The starting design was a 124-residue nanobody directed at an MmcQ/YjbR family DNA-binding protein from Phenylobacterium sp. It sat on a mostly helical patch of the target, using framework residues as well as all three CDRs.

Target sequence: MTSPPPAAVPQASALRAAIQAMPGAGGSPLALPSARGVTLWKVMGRMFAIQTDAPKNQSVILKCDPHLAEILKQQYAGVGHRSHLDRRFWISVTLDADVPLAETQRLVAHSYDLVRAGLTRKQKAELEALAT

Starting nanobody sequence: QVQLQESGGGLVQAGGSLRLSCAASGRDFSIYIMGWFRQAPGKEREFVAAIKWDDGSTYDADSVKGRFAISRDNAKNTVYLQMNSLKPEDTAVYYCAAVVSLSSSSSRSLKIYWGQGTQVTVSS

The predicted pose of the binder on its target:
Amino acid sequence: MTSPPPAAVPQASALRAAIQAMPGAGGSPLALPSARGVTLWKVMGRMFAIQTDAPKNQSVILKCDPHLAEILKQQYAGVGHRSHLDRRFWISVTLDADVPLAETQRLVAHSYDLVRAGLTRKQKAELEALAT
Amino acid sequence: QVQLQESGGGLVQAGGSLRLSCAASGRDFSIYIMGWFRQAPGKEREFVAAIKWDDGSTYDADSVKGRFAISRDNAKNTVYLQMNSLKPEDTAVYYCAAVVSLSSSSSRSLKIYWGQGTQVTVSS
């Protein structure tokens, strides 16, 4: 199966559930009128995902290794760059499209890990304590 | 830990061919993507070709399309780059890249590993 059926579990809901299980991850809706349906996902105050869950726009913006990002953009029509963030390090993933759910979940975990790796030793230790 | 062993670089005259190989080894990993990047002196590292491990689909940079072919041997965790009709502009250090999923992390996120690089020099 190249992609999951959209009717059983929409990718947006599956991604929110996966993120909420990540240590120290939290989200807040962006309450601006032009940003309806947007959730900013952060760990220790640093953003690792921007999720848009709106009619005709189901997507997530993720931090990504720049060389992996280059490969994914060539591999998937659903992977691109549609943000003001640095195009070398941030990708946009269209949900419920040509990227399978399992791969999108790995990309979300990849983004979380990249942001976590940039935290201070104190912040990392605090996160490890939450995971135990 | 994943280790990448590259081979097959060298000196060749324009119009010639070389075949690069890269084998991934280690424990507790599964390959998502393998591929090749190259870096010429004074330039940024650039994408050459990649292969998705599950279905074997391939993606080539425009600059090498029709001249280079990426392939794999699943049983050996090895990727190959057949380079034909080589030009002096192809002179670079070629780096193998492996994007893998490690079983040791609760997140199971992707990690990228790089080979040490192999020099390809195309003389006119």
């Amino acid at each position: 199966m190249t992609s999951p059926p959209p009717a059983a579990v929409p990718q947006a809901s599956a991604l929110r559930a996966a993120i909420q299980a990540m240590p120290g991850a939290g989200g807040s809706p962006l309450a601006l009128p032009s940003a309806r349906g947007v959730t900013l996902w952060k760990v220790m105050g640093r953003m690792f995902a921007i999720q848009t869950d709106a009619p005709k726009n189901q997507s997530v913006i993720l931090k990504c290794d720049p060389h992996l990002a280059e490969i994914l953009k060539q591999q998937y029509a659903g992977v691109g760059h549609r943000s003001h963030l640095d195009r070398r390090f941030w990708i946009s993933v269209t949900l419920d499209a040509d990227v399978p759910l399992a791969e999108t979940q790995r990309l979300v975990a990849h983004s979380y890990d990249l942001v976590r790796a940039g935290l201070t030793r104190k912040q990392k230790a605090e996160l490890e304590a939450l995971a135990t | 830990q994943v280790q990448l062993q590259e081979s097959g670089g060298g000196l060749v005259q324009a119009g010639g061919s070389l075949r690069l190989s890269c084998a991934a080894s280690g424990r507790d990993f599964s390959i998502y993507i393998m591929g090749w990047f190259r870096q010429a002196p004074g330039k940024e590292r650039e994408f050459v070709a990649a292969i998705k491990w599950d279905d074997g689909s391939t993606y080539d940079a425009d600059s090498v399309k029709g001249r280079f072919a990426i392939s794999r041997d699943n049983a050996k965790n090895t990727v190959y780059l057949q380079m034909n009709s080589l030009k002096p502009e192809d002179t670079a250090v070629y780096y193998c890249a492996a994007v893998v999923s490690l079983s040791s992390s609760s997140s199971r996120s992707l990690k990228i590993y790089w080979g040490q690089g192999t020099q390809v020099t195309v003389s006119s």

All structures and outcomes here came from a computational model and remain unverified predictions. Residues are numbered sequentially along each chain, not by an antibody scheme.

The binder's framework residues F37, F47 and W114 covered the target helix bearing H67, E70, I71 and Q74. Its Y32 and K52 reached target E103 on a second helix, while CDR3 ran along target R106, A109, H110 and D113. Each trial applied one or more swaps to the best design so far, the incumbent.

Trial 1 made the CDR1 swap Y32L. The tyrosine had rested against target L72 and E103 and hydrogen-bonded to the latter. Scoring the swap suggested much poorer binding, and no reliable pose emerged. Leucine has neither the ring nor the hydroxyl, which probably mattered beside a charged glutamate.

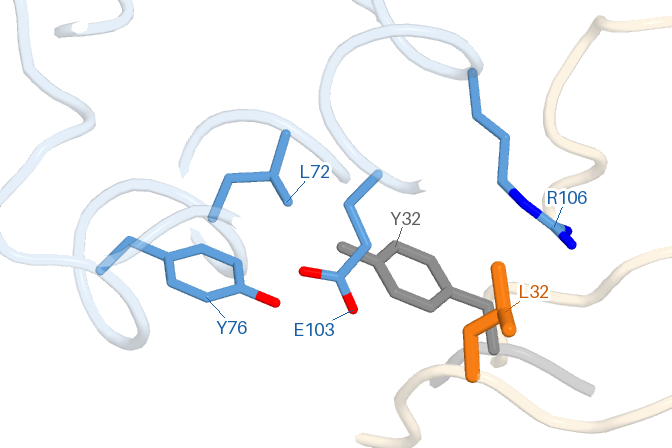
Y32L near target L72, Y76, E103 and R106, with the old side chain gray, the new one orange and target residues blue. Here and below, any dashes link polar atoms that lie close in one sampled model; the text goes by what most predictions agree on, which may be fewer bonds.

Trial 2 combined Y32E, S101T, L110F and I112Y. Besides Y32, these replaced CDR3 residues: S101 grazed target R106, L110 lay against R106 with a backbone hydrogen bond to target H110, and I112 covered target D65 and L68. With the swaps applied, binding was predicted to be greatly reduced. The model could not place the binder with confidence. A glutamate near target E103 may have been repelled, but no swap could be singled out.

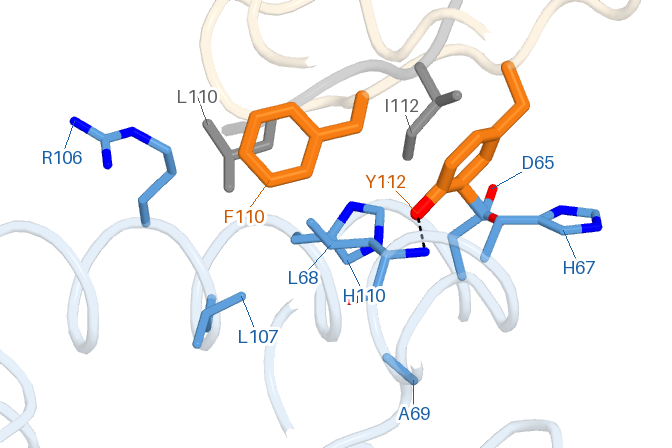
L110F and I112Y with target D65, H67, L68, R106, L107 and H110.

Trial 3 paired R108N with L110S, replacing two CDR3 residues that met target R106, the arginine only faintly. Compared with the incumbent, this binder showed a large loss of predicted affinity. N108 made no lasting contact, and S110 hydrogen-bonded to target E70, on the other helix. The bond from binder S107 to target D113 also disappeared, suggesting that CDR3 had left its seat.

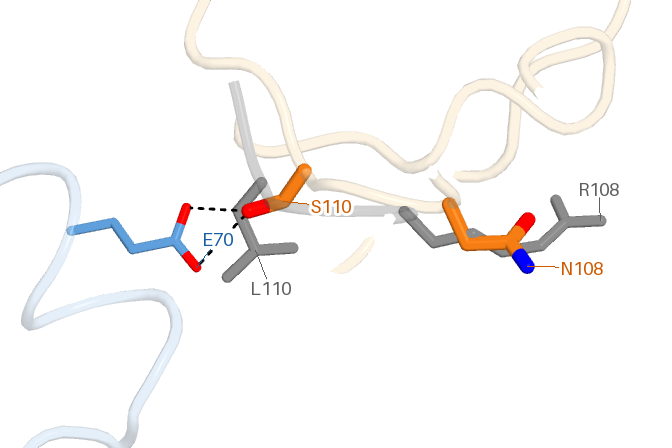
L110S and R108N with target E70, the old binder laid onto the new pose.

Trial 4 introduced K52N, Y59L, V99Y and S109Y. In CDR2, K52 had touched target Q75, hydrogen-bonded to Y76 and formed a salt bridge with E103, while Y59 lay on target Q74 and Q75. In CDR3, V99 met target L68, and S109 touched target A109 and H110 and bonded to D113. The modelled effect on target engagement was a steep decline, with no dependable pose. Lost polar groups or crowding by the new tyrosines could each have contributed.

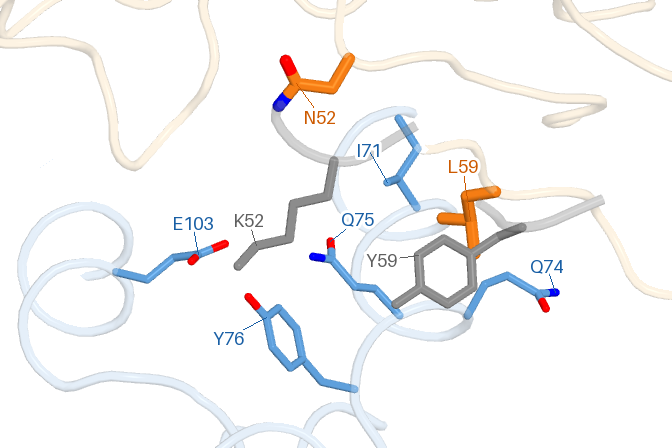
Y59L and K52N with target I71, Q74, Q75, Y76 and E103.

Trial 5 tested S101D and S107F. The first serine had brushed target R106, and the second had hydrogen-bonded to target D113. Scoring suggested essentially unchanged binding. D101 formed a salt bridge with R106, and F107 spread over target A109, Y112 and D113. These gains may have been offset in CDR2, where binder K52 lost target Q75 and Y76 and binder A50 lost target I71.

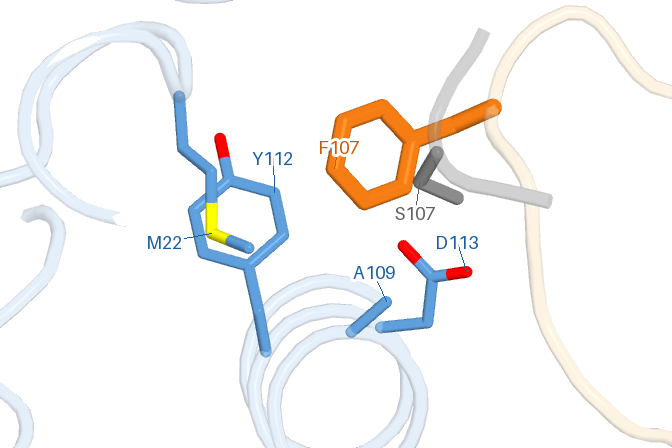
S107F with target M22, A109, Y112 and D113.

Trial 6 made L110A alone, shortening the side chain that had leaned on target R106. With this swap, modelled binding was sharply reduced. The backbone bond to target H110 survived, but the pose shifted, and binder Y32 and K52 both let go of target E103. A side chain large enough to engage R106 apparently helped hold the binder in register.

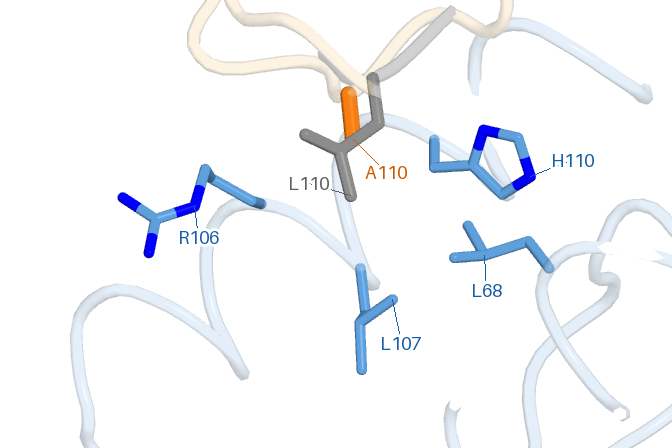
L110A with target L68, R106, L107 and H110.

Trial 7 combined K52L, Y59H, S107W and L110D. The old residues had met target Q75, Y76 and E103 (K52), Q74 and Q75 (Y59), D113 (S107), and R106 and H110 (L110). Relative to the incumbent, predicted affinity was about the same. L52 gave up the salt bridge, but H59 hydrogen-bonded to target Q75 and the backbone of Q74. W107 covered target P23, A109 and Y112 while still bonding to D113. D110 formed a salt bridge with target R106, though close to the like charge of E103. Gains and losses plausibly cancelled.

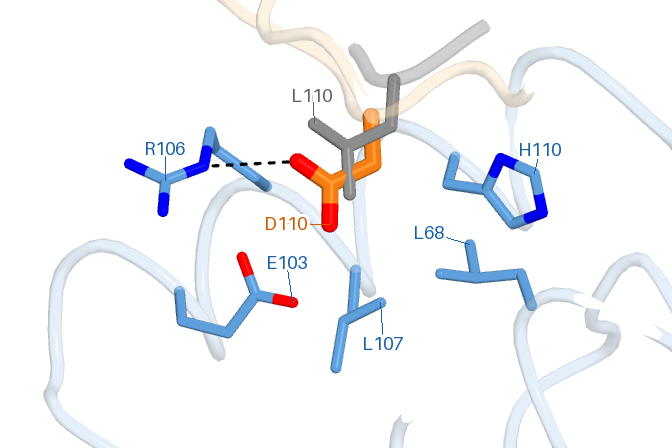
L110D with target L68, E103, R106, L107 and H110.

Trial 8 made Y32V alone, at the tyrosine that spanned target L72 and E103. The computed effect on binding was a large drop. Valine scarcely reached E103, and binder K52 lost both its salt bridge there and its contact with target Q75. As with leucine, a short nonpolar side chain seemed unable to engage the polar face of the second helix.

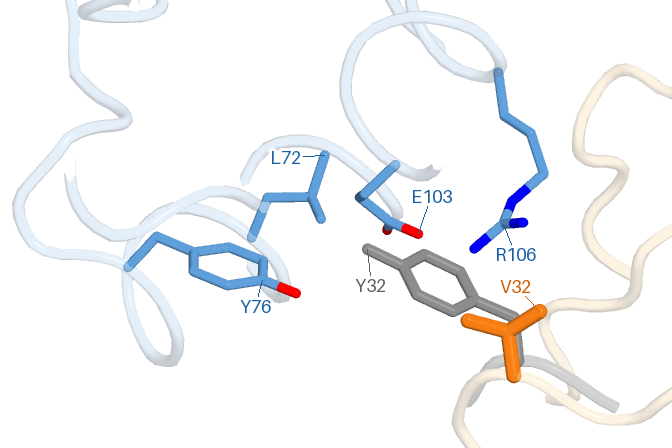
Y32V with target L72, Y76, E103 and R106.

Trial 9 brought together Y32M, I33L, S101T and R108G. Y32 had bonded to target E103, I33 had rested on target I71, and S101 and R108 had only skimmed target R106. Scoring suggested little change in binding. M32 lay against R106, L33 kept I71, and T101 and G108 remained marginal, while binder K52 lost its partners. The long, flexible methionine may have compensated by reaching R106, although the accompanying swaps left this uncertain.

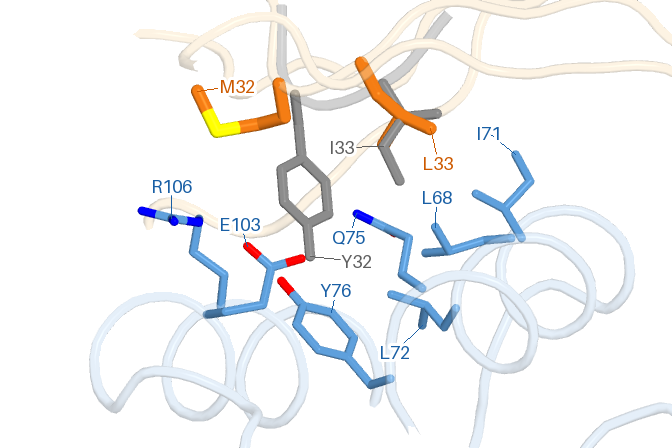
Y32M and I33L with target L68, I71, L72, Q75, Y76, E103 and R106.

Trial 10 made I33F, in CDR1, where the isoleucine had touched only target I71. With this swap, binding was predicted to be enhanced, and the design became the incumbent. F33 kept I71 and extended to target L72 and Q75. The broad ring probably buried more of this largely nonpolar surface, outweighing the lost hydrogen bond from binder K52 to target Y76.

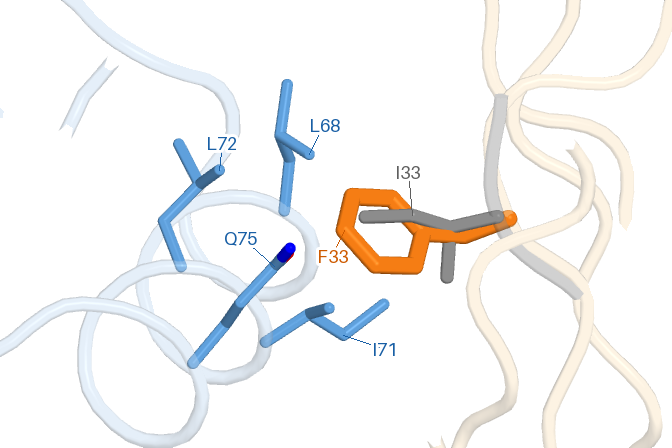
I33F with target L68, I71, L72 and Q75.

Trial 11 paired L110Y with I112H. L110 had engaged target R106 and H110, and I112 had sat on target D65 and L68. Against the new incumbent, the binder showed a large loss of predicted affinity and had no trustworthy pose. Histidine may have been a poor substitute for an aliphatic side chain on L68, but the two swaps could not be separated.

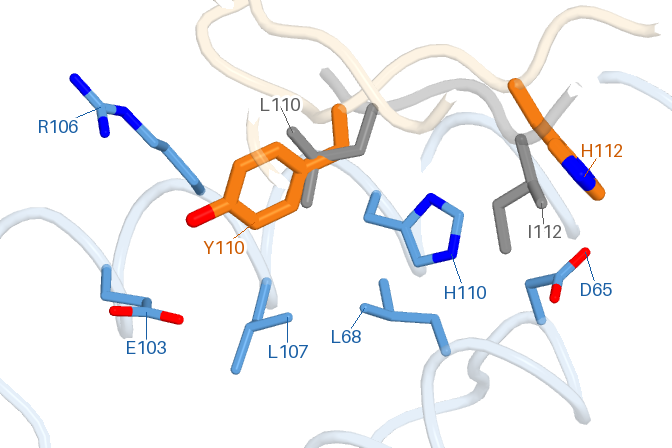
L110Y and I112H with target D65, L68, E103, R106, L107 and H110.

Trial 12 introduced Y32R, K52D, V99Y and S107N. In the incumbent, Y32 and K52 both engaged target E103, V99 touched target L68, and S107 was only loosely near target A109 and D113. Modelled target engagement fell steeply. R32 took over the salt bridge to E103 but lay near the positive target R106. D52 bonded to target Q75, Y99 met target L68 and I71, and N107 bonded to D113. Charge repulsion may have played a part, but these mostly favorable-looking contacts did not explain so large a loss.

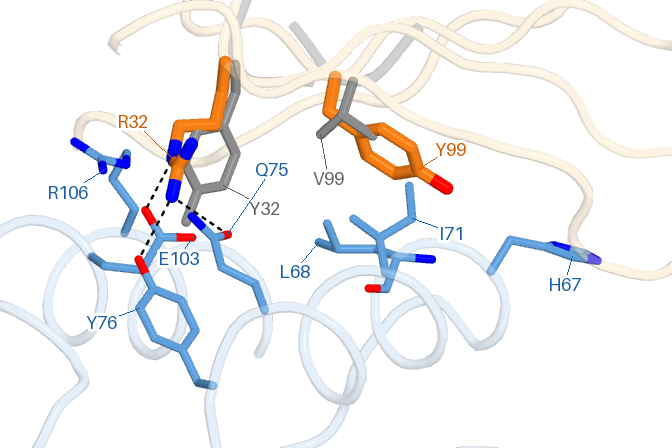
Y32R and V99Y with target H67, L68, I71, Q75, Y76, E103 and R106.

Trial 13 combined Y32Q, S101T, R108G and S109A. Y32 had bonded to target E103 and S109 to target D113, while R108 grazed target R106 and S101 had no stable partner. Scoring suggested better binding, and all four swaps were carried forward. Q32 hydrogen-bonded to R106, T101 settled against it, G108 stayed peripheral, and binder A109 fitted against target A109 and H110. Binder L110 gained target L68 and L107, and binder I112 gained target H67, although K52 lost its salt bridge. CDR3 appeared to sit more snugly, an effect attributable only to the set.

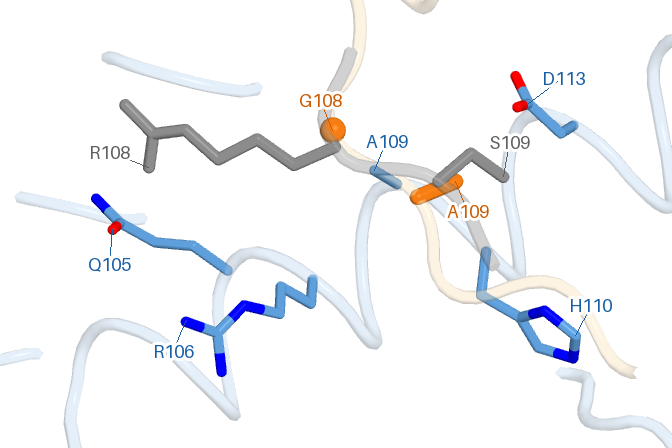
S109A and R108G with target Q105, R106, A109, H110 and D113.

Trial 14 made S104Y, at a CDR3 serine with no persistent target contact. With this swap, binding was predicted to be maintained, and the incumbent stayed. The tyrosine found no partner either, presumably because the position lay outside the interface.

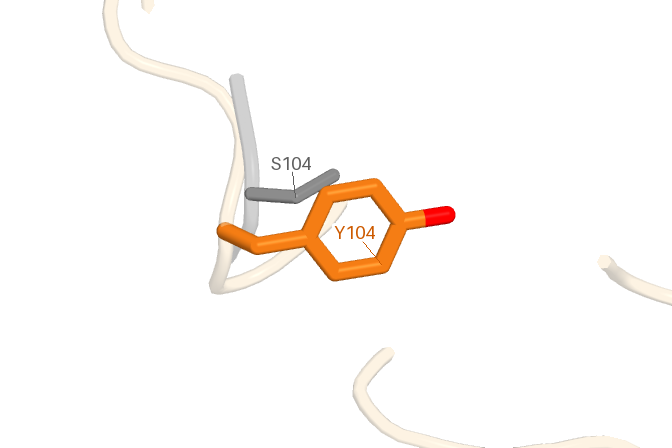
S104Y, with no target residue close enough to be drawn.

Trial 15 paired Y59R with L110Y. Y59 had lain on target Q74 and Q75 and bonded to Q75, while L110 now touched target L68, R106 and L107. Compared with the incumbent, this binder showed a gain in predicted affinity and replaced it. R59 hydrogen-bonded to the target backbone at Q74 and Q75. Y110 kept the leucine's contacts and added a hydrogen bond to target E103 and a backbone-to-backbone bond with R106. Binder K52 regained its salt bridge, and binder S57 bonded to Q75. Tyrosine plausibly suited a nonpolar site with an acidic rim, although neither swap was tested alone. The contrast with trial 11 pointed to I112H or the earlier background as the difficulty there.

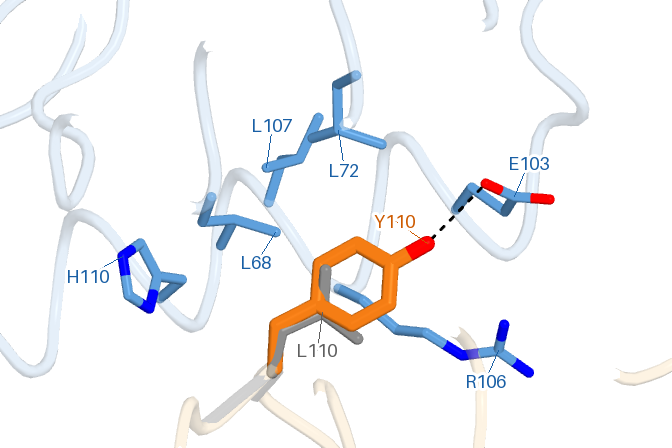
L110Y with target L68, L72, E103, R106, L107 and H110.

Trial 16 made F33M, S57G, R59L and G108D. F33 had covered target I71, L72 and Q75, S57 and R59 had hydrogen-bonded around Q75, and G108 had just brushed target R106. The computed effect on binding was a large decline, and the model settled on no credible pose. Removing the ring and the hydrogen-bonding groups together probably loosened the hold on the first helix.

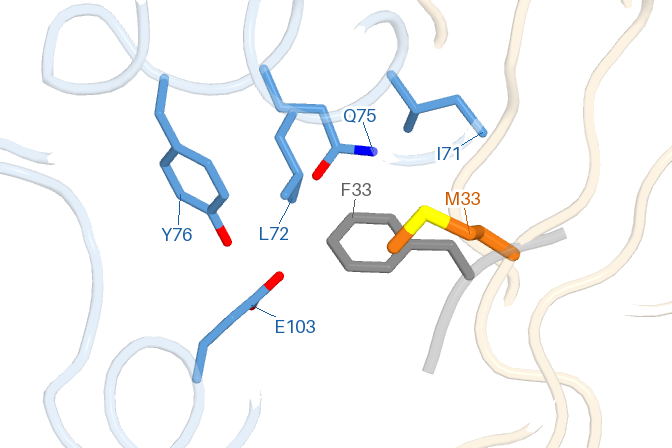
F33M with target I71, L72, Q75, Y76 and E103.

The best design overall came from trial 15 and carried Y32Q, I33F, Y59R, S101T, R108G, S109A and L110Y. It had a confidently modelled interface and was predicted to bind far better than the starting design.

Final nanobody sequence: QVQLQESGGGLVQAGGSLRLSCAASGRDFSIQFMGWFRQAPGKEREFVAAIKWDDGSTRDADSVKGRFAISRDNAKNTVYLQMNSLKPEDTAVYYCAAVVTLSSSSSGAYKIYWGQGTQVTVSS

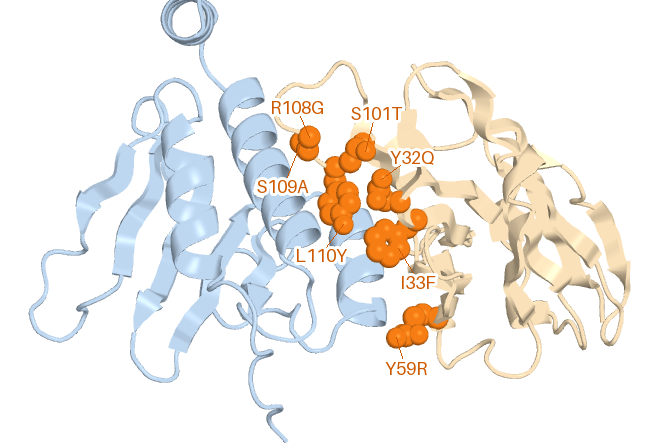
The whole final complex, with the target pale blue, the binder pale orange and side chains that differ from the start as orange spheres.

Taken together, the predictions favored nonpolar cover over target H67, L68, I71 and L72, supplied by binder F33, F37, F47, A50, V99, I112 and W114. The aromatic ring at binder position 33 was the only improvement traced to a single swap. Around target Q74 and Q75, they favored hydrogen-bonding side chains such as binder S57 and R59, with K52 reaching target E103. On the second helix, they favored a substantial side chain at binder position 110, with tyrosine in the best design, and one at position 32 able to reach target E103 or R106, such as tyrosine or glutamine. Small residues at binder positions 101, 108 and 109 accompanied that arrangement.

The clearest choices to avoid were leucine or valine at binder position 32 and alanine at 110. Serine at 110, charged residues at 32, leucine at 59, tyrosine at 99 and replacements for I112 appeared only in combinations predicted to bind much worse, so they remained suspect without individual blame. Added bulk at binder positions 104 and 107 brought no net predicted gain in the designs that carried it.